Student: Which surface does this 86-residue minibinder cover on its target, the nucleotide pyrophosphohydrolase from a Candidatus Bathyarchaeota archaeon?

The target sequence is: MSTLNEAKDKVIELAKRFGWGISREHVATKIFYAIIELGEAGDAWKHRDDKGWLKQELNIVTEEELTEHVAEELIDTIFYCLNGLYCLDPDLDVDKAFDRKWRINLERGRAYVDDREGSMPASHVE

The starting design is: GRSIRFDIRVIDEDGNEVDEFTLDLRSGGIANAARTYRDRLKALPDEIYTLIVDMTVYDEDDPDDPDSVFRMVETENPKKGLKLDR

In silico complex, binder last:
């Protein structure tokens, strides 16, 4: 798998096979399930040092099982996000949207660094 | 700031409401919401249910005057919904 558009296509193939909603009216549903899956990852991770809780609540015994569980919940979150993007706009180029956002965040980071140095240029370069 | 809550009603095959609960992200965040959702659904028999989920986006300073409310209706068997939740 080499692109986000390819990942989206695979997610939609599953949705079509199993009759999951993929139209614009289903955007909120995908957001809801993404929140639930992300919450599952957070719930497991916040209890990472509580072996009794992990065994009782999630049947997780080893560090490898915990890692796999958290990774799977994060992947499920990504599945719902990709499905949601398709629901929102089936013609959306996800790779371009990702790159646009990446460039925006890069420029935001540059502005943060420049503002800090620009605020006190003489004293900060010391 | 803004937050989200979900008001969930669980309807059995006969049309009876068998559970009702709220997942408010202001209280305990998404981790607590996911645990509550999981625990409520795990308690249900191996049957098909209709979930009516009302999503409310609200300002935390004025929670009784929400910005938007959107209803979702889902059908699933929580015991066999493993395709979505492992």
């Amino acid at each position: 798998m080499s692109t986000l558009n390819e990942a989206k296509d695979k997610v939609i193939e599953l949705a079509k096979r199993f009759g999951w909603g993929i139209s614009r009216e289903h955007v909120a549903t995908k957001i809801f399930y993404a929140i639930i899956e992300l919450g599952e990852a957070g719930d497991a991770w916040k209890h990472r040092d509580d072996k009794g809780w992990l065994k009782q609540e999630l049947n997780i015994v080893t560090e490898e099982e915990l890692t796999e569980h958290v990774a799977e919940e994060l992947i499920d979150t990504i599945f719902y996000c990709l499905n949601g993007l398709y629901c929102l706009d089936p013609d959306l180029d996800v790779d371009k949207a990702f790159d646009r956002k990446w460039r925006i965040n890069l420029e935001r980071g540059r502005a943060y660094v420049d503002d800090r140095e620009g605020s006190m240029p003489a004293s900060h370069v010391e | 700031g803004r937050s989200i809550r979900f008001d969930i009603r669980v309807i059995d095959e006969d049309g009876n409401e068998v559970d009702e609960f709220t997942l408010d992200l202001r209280s305990g965040g998404i981790a607590n919401a996911a645990r509550t959702y999981r625990d409520r659904l795990k308690a249900l028999p191996d049957e098909i249910y209709t979930l009516i989920v009302d999503m409310t986006v609200y300002d935390e300073d004025d929670p009784d005057d929400p910005d938007s409310v959107f209803r979702m209706v889902e059908t699933e068997n929580p015991k066999k919904g493993l395709k979505l939740d492992r």

Tutor: Mostly one helix, which runs from a largely hydrophobic patch at A28, F32, I35 and I36, past G39, to the acidic E40 and D43. The binder lays its strands over the patch and its first helix across the glycine and the acids. All structures and outcomes here are computed, not measured.

Student: Before I order the R35->T, M72->F, E76->A mutant, is it predicted to hurt binding?

Tutor: Yes, predicted binding suffers. In the starting design, R35 forms a salt bridge with target D43, and M72 rests against target A28 and F32. Threonine cannot supply that charge, but the mutant has no reliable placement, so its contacts are unknown.

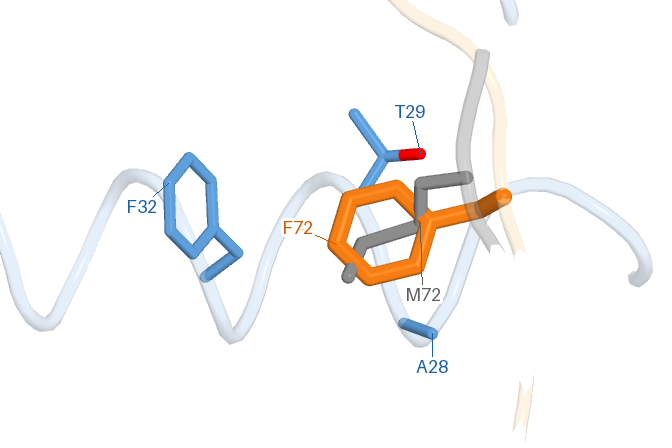
M72->F beside target A28, T29 and F32, with the old side chain gray, the new one orange and target residues blue. The close-ups each come from a single predicted structure, whose polar contacts are dashed; a bond that most other predictions lack is treated as absent in the text.

Student: Is L25->P, V53->W, R86->Y an improvement or a regression?

Tutor: A large predicted regression. V53 sits against target F32, where tryptophan may be too bulky, and proline could distort the binder's loop near target I35. Both are guesses, since the mutant's position is uncertain.

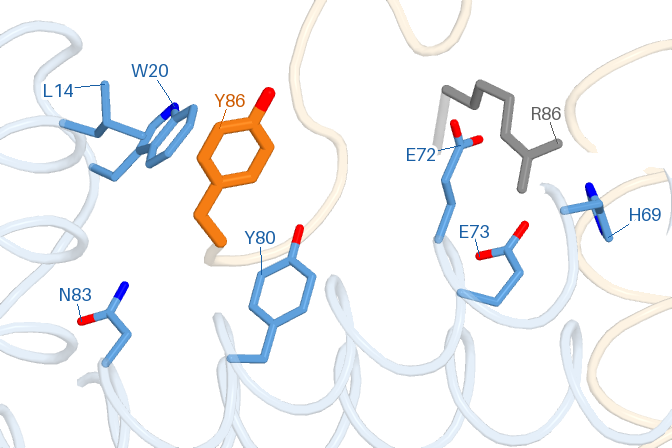
R86->Y, overlaid on the earlier design's pose, near target W20, E73 and Y80.

Student: Does Y37->L, R38->F, D39->E enhance affinity?

Tutor: No, predicted affinity is diminished. Y37 covers target F32 and I36, while R38 pairs with target E40 and D43. The changes remove that ring and that positive charge, though no dependable pose shows the consequences.

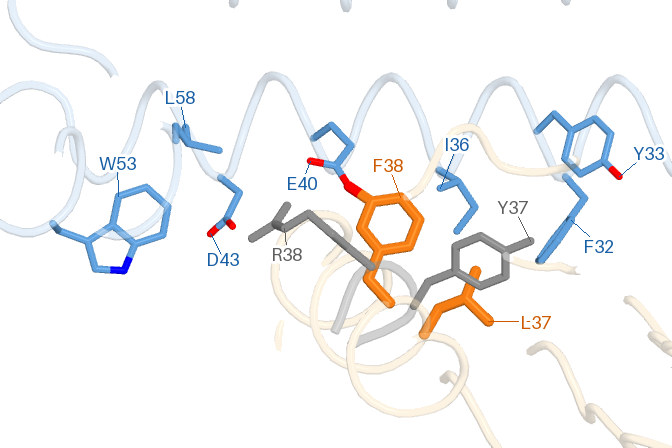
R38->F and Y37->L with target F32, I36, E40 and D43.

Student: Would M55->F, D85->N be worth keeping?

Tutor: Yes, modelled binding improves, making this the best design so far. Neither old residue has a steady contact, whereas F55 reaches target I31 and N85 grazes target W20, G21 and K30. Binder R86 also meets target Y80. The ring plausibly extends the hydrophobic contact, but either change could be responsible.

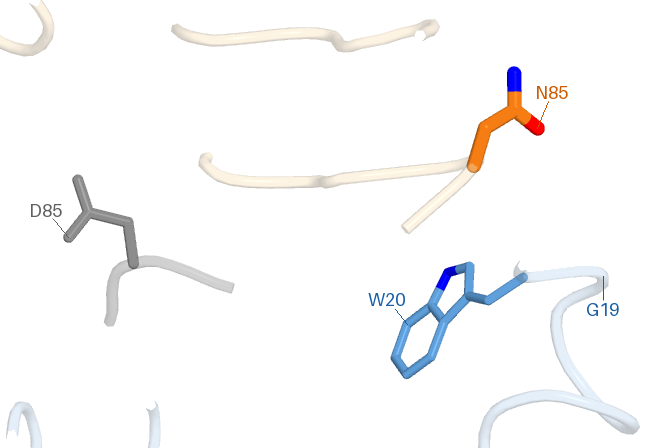
D85->N near target G19 and W20, with the old binder overlaid on the new pose.

Student: Would you keep or drop F6->H, K42->N, F55->E?

Tutor: Drop it; predicted binding suffers badly. F6 lies against target F32 and I35, and F55 against target I31. The mutant cannot be placed with confidence, but burying polar or charged groups on that oily patch is probably costly.

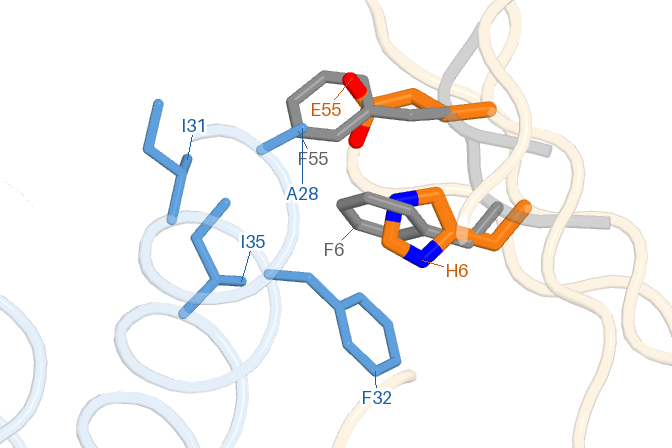
F6->H and F55->E, overlaid on the earlier pose, with target I31, F32 and I35.

Student: What is the expected affinity change for L23->I, I30->L, N85->D?

Tutor: A decrease. I30 spans target I35, L38 and G39, while leucine holds only L38, suggesting that branching matters here. The other two changes give up light touches, including those on target F32 and K30.

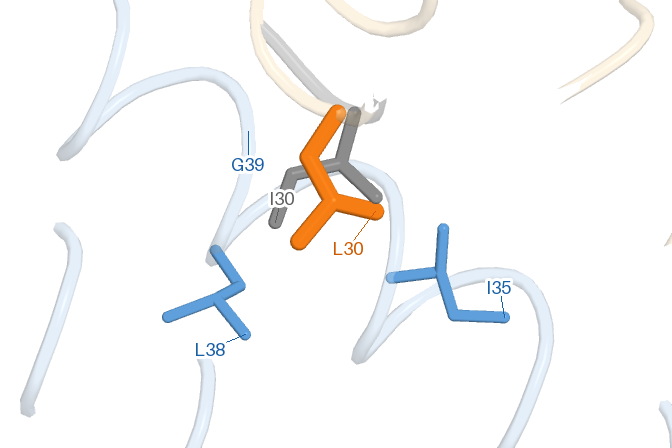
I30->L against target I35, L38 and G39.

Student: If I order I8->V, A34->S, L41->M, should I expect weaker binding?

Tutor: No, it is predicted to be essentially neutral, and it isn't carried forward. S34 keeps alanine's contacts with target G39 and E40 and adds a hydrogen bond to the backbone of target I36. The shorter V8 loses target F32, so gain and loss may cancel.

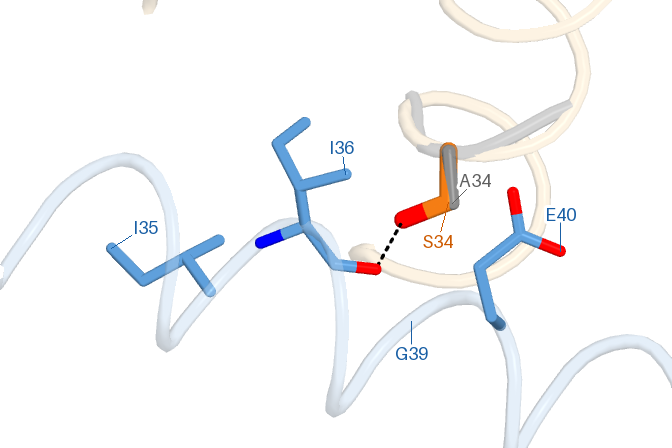
A34->S beside target I36, G39 and E40.

Student: Is A34->G, R35->H, E74->M a step forward or back?

Tutor: A step back in predicted binding. G34 only skims the surface alanine covers, and H35 trades the salt bridge with target D43 for a hydrogen bond. Binder R38 loses its bridges too. M74 gains target F32 but gives up the hydrogen bond to target T29.

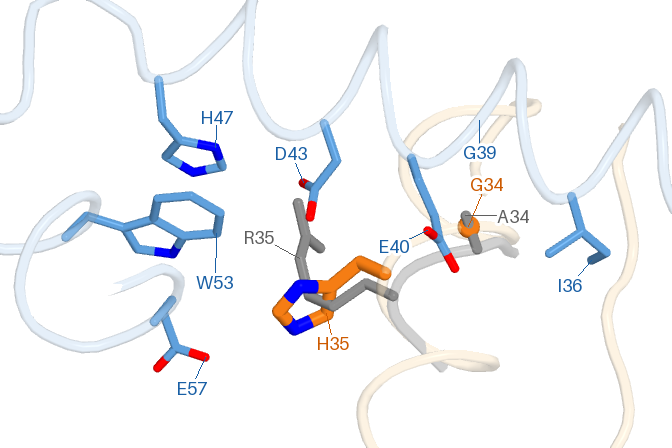
R35->H and A34->G with target G39, E40 and D43.

Student: Does I30->N, K83->I, L84->W raise affinity over the best design so far?

Tutor: No, computed affinity falls. N30 exchanges hydrophobic packing for a hydrogen bond to the backbone of target I35. In the binder's tail, both changed residues lose backbone hydrogen bonds to target W20, and isoleucine cannot replace the salt bridge from K83 to target E37.

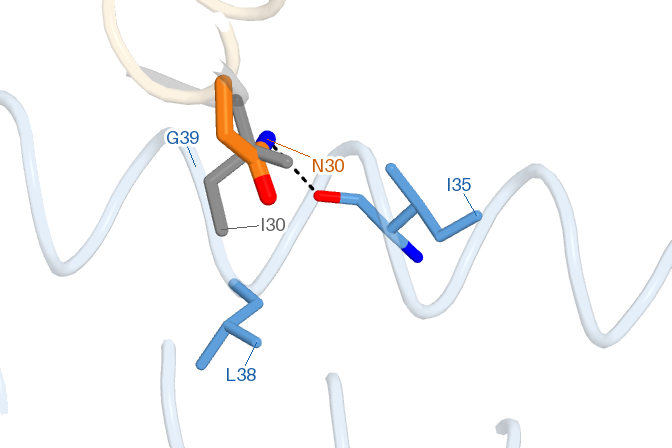
I30->N beside target I35, L38 and G39.

Student: Is A34->V, F70->L, E76->Q worth adopting?

Tutor: No, predicted binding declines. V34 adds contact with target I36 and L70 still meets target A28, but Q76 loses the glutamate's hydrogen bond to target Y33. Binder I8 also leaves target F32, so scattered losses may outweigh the gain.

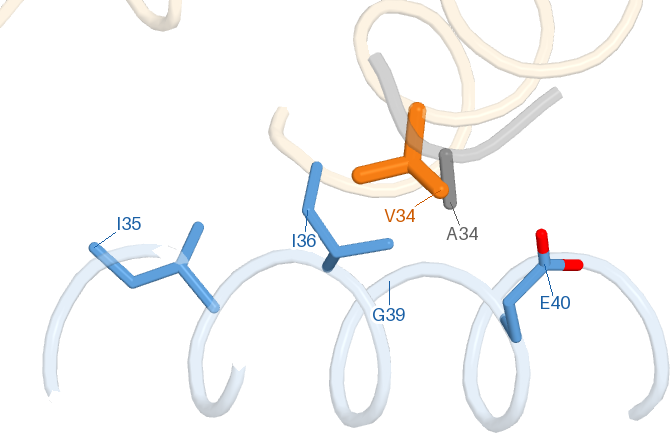
A34->V against target I36, G39 and E40.

Student: Should I keep or drop A31->V, A34->Y, E74->D?

Tutor: Keep it; predicted binding improves, and it becomes the best design so far. Y34 stretches across target G39 and E40 to D43, perhaps because glycine leaves room for a flat ring. V31 swaps target K46 for G42, and D74 hydrogen-bonds to target Y33 instead of T29. The binder also shifts, bringing F55 onto target A28 and F32, so no single change earns the credit.

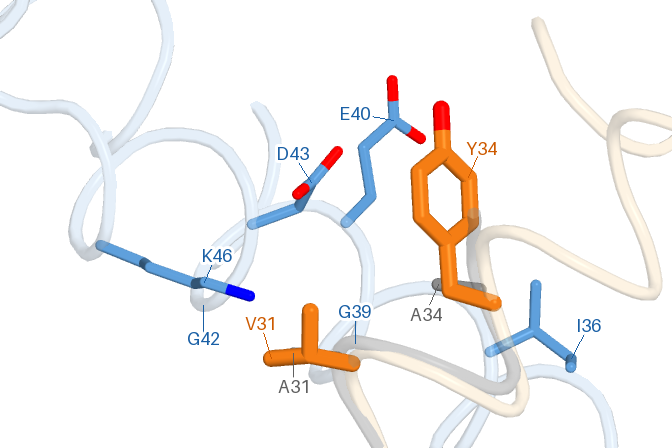
A31->V and A34->Y with target G39, E40, G42 and D43.

Student: What should I expect of affinity with I30->S, L84->V, R86->Y?

Tutor: A predicted decrease. The tail gains contacts: V84 bonds through the backbone to target W20, and Y86 reaches beyond W20 to target D76, F79 and Y80. But S30 meets target I35 in place of L38 and G39, and losing the isoleucine may cost more than the tail recovers.

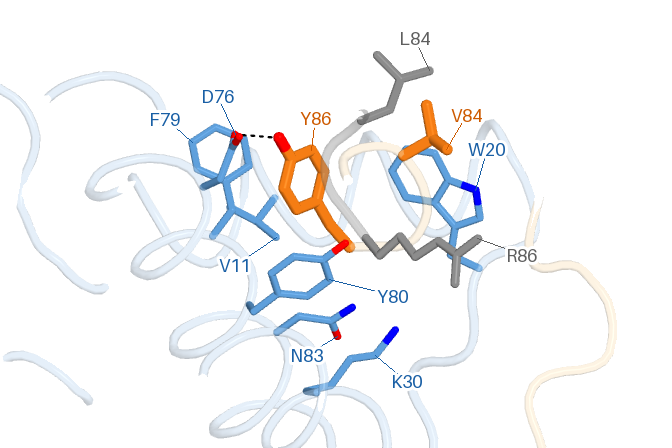
R86->Y and L84->V among target W20, D76, F79 and Y80.

Student: Before M72->L, D74->F goes on my order sheet, does it hurt binding?

Tutor: Yes, severely in the prediction. L72 keeps methionine's partners, target A28, T29 and F32. F74 adds target F32 but loses the hydrogen bond to target Y33, while binder L23 and F55 come off F32. The new ring may be disturbing its neighbours' packing.

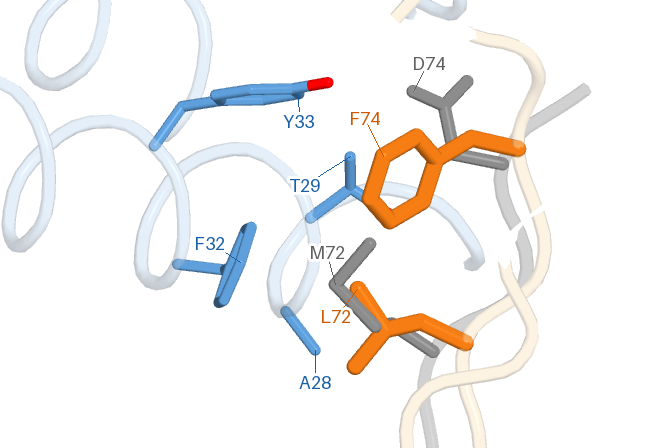
M72->L and D74->F against target A28, T29, F32 and Y33.

Student: Is Y34->H, L51->V, R86->L an improvement or a regression?

Tutor: A steep regression in modelled binding. H34 touches the same target residues as tyrosine, so the contacts explain little there. L86 loses the arginine's hold on target W20, and V51 loses a faint touch on target Y33.

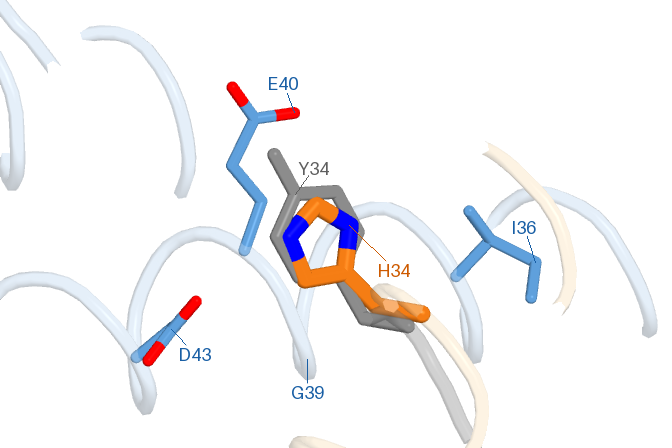
Y34->H over target G39, E40 and D43.

Student: Does L51->D, M72->L, L82->V show enhanced affinity?

Tutor: No, predicted affinity is greatly diminished. The binder moves, L72 retains only target A28, and binder F55 and D74 lose target F32 and Y33 respectively. D51, like leucine, just brushes target Y33, though aspartate might unsettle its own strand.

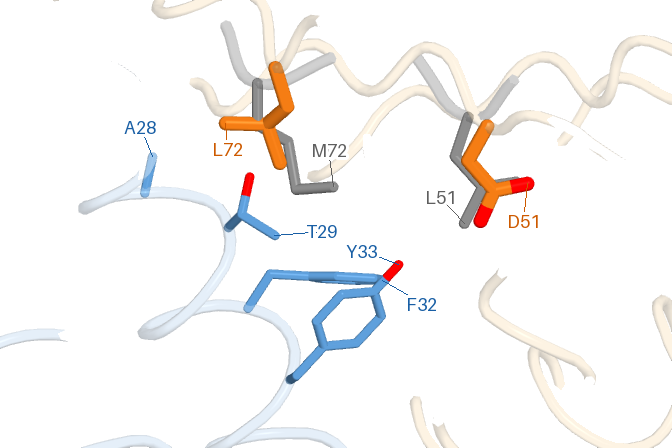
M72->L and L51->D with target A28, T29, F32 and Y33.

Student: Would A33->V, E76->I, R86->K be worth keeping?

Tutor: Yes, predicted binding improves, and this is now the best design so far. Where arginine leans on target W20, K86 also reaches Y80, forms a salt bridge with D76 and makes a backbone hydrogen bond to N83, all on the target. Binder K83 gains a bridge to target E37. V33 and I76 make only glancing contact, so a better anchored tail is a plausible, though unisolated, cause.

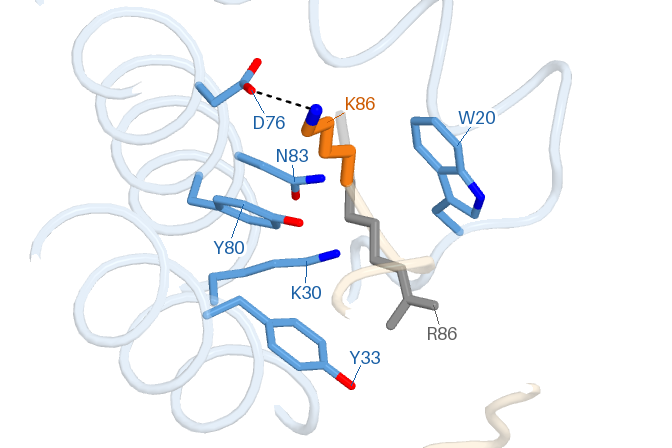
R86->K among target W20, D76, Y80 and N83.

Student: Would you keep or drop I30->K, R35->Y, R71->Y?

Tutor: Drop it; computed binding falls sharply. K30 abandons target L38 and G39, a poor setting for a charge. Y35 hydrogen-bonds to target D43 and K46 but cannot form the salt bridge. The pose changes, and binder V31 lifts off target G42 and D43.

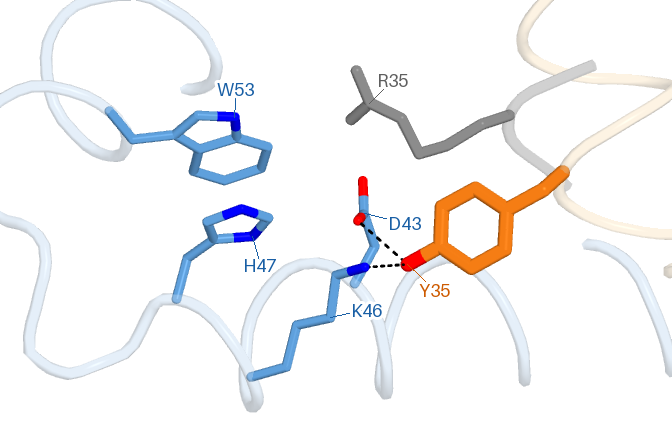
R35->Y near target D43, K46, H47 and W53.

Student: What is the expected affinity change for R35->W, Y37->L, N85->F?

Tutor: A large decrease. W35 gains target W53 but gives up the bridge to target D43, while L37 keeps tyrosine's partners. N85 nestles against target W20 and Y33 with a backbone hydrogen bond to target K30, and F85 does none of this. Binder K83 loses its salt bridges too, suggesting a loosened tail.

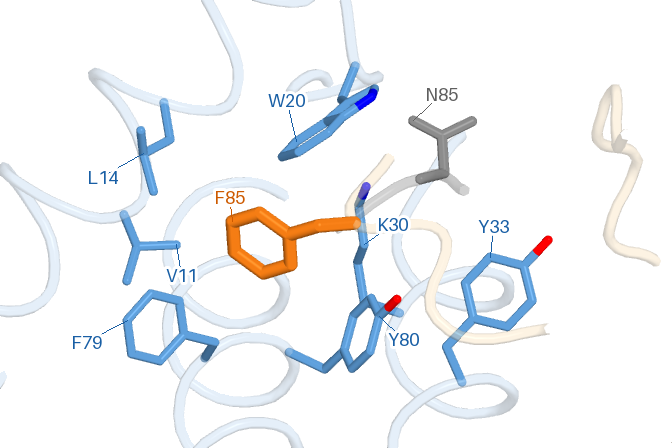
N85->F with target W20, K30 and Y33.

Student: Before I order L51->P, F55->Y, K86->E, does it hurt binding?

Tutor: Yes, predicted binding suffers greatly. E86 loses all the lysine's contacts, perhaps repelled by target D76. The binder shifts, and Y55 keeps target A28 but loses F32. Proline may also disrupt the strand's hydrogen bonding.

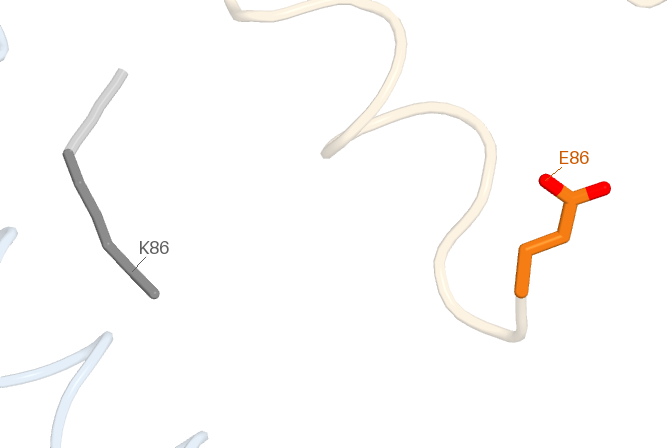
K86->E, with the old binder overlaid on the new pose.

Student: Which design is best overall?

Tutor: The one combining A31->V, A33->V, A34->Y, M55->F, E74->D, E76->I, D85->N and R86->K. It is predicted to bind far better than the start, with a confidently modelled interface.

Its sequence is: GRSIRFDIRVIDEDGNEVDEFTLDLRSGGIVNVYRTYRDRLKALPDEIYTLIVDFTVYDEDDPDDPDSVFRMVDTINPKKGLKLNK

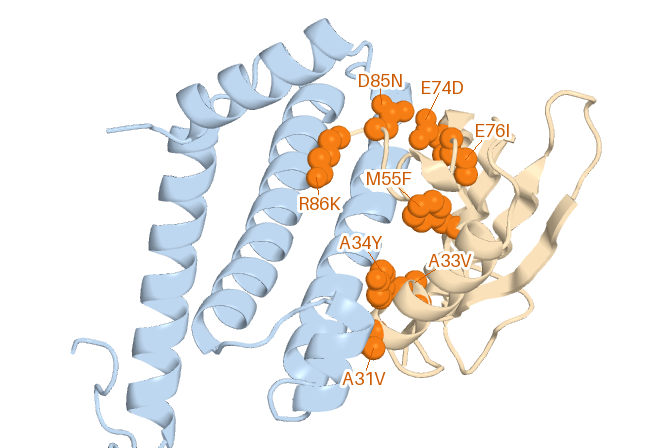
The final complex, with the target pale blue, the binder pale orange and side chains that differ from the start as orange spheres.

Student: What does this target want from a binder?

Tutor: The changes come in groups, so each preference is an inference. The predictions favor hydrophobic cover around target A28 and F32, supplied by binder F6, Y37, V53, F55, F70 and M72. At the edge, they favor an acid at binder position 74 that can hydrogen-bond to target Y33.

Along the binder's helix, they favor isoleucine at 30 against target L38 and G39, valine at 31, tyrosine at 34 over the glycine, and arginine at 35 paired with target D43. In the tail, they favor lysines at 83 and 86 facing target E37, E40 and D76, with asparagine at 85 beside target W20.

They disfavor polar replacements for binder F6 or F55, hydrophobic residues at 74 and an acid at 86. Every mutant replacing binder I30, R35, Y37 or M72 also fares worse, even when it gains contacts, so the predictions favor leaving those in place.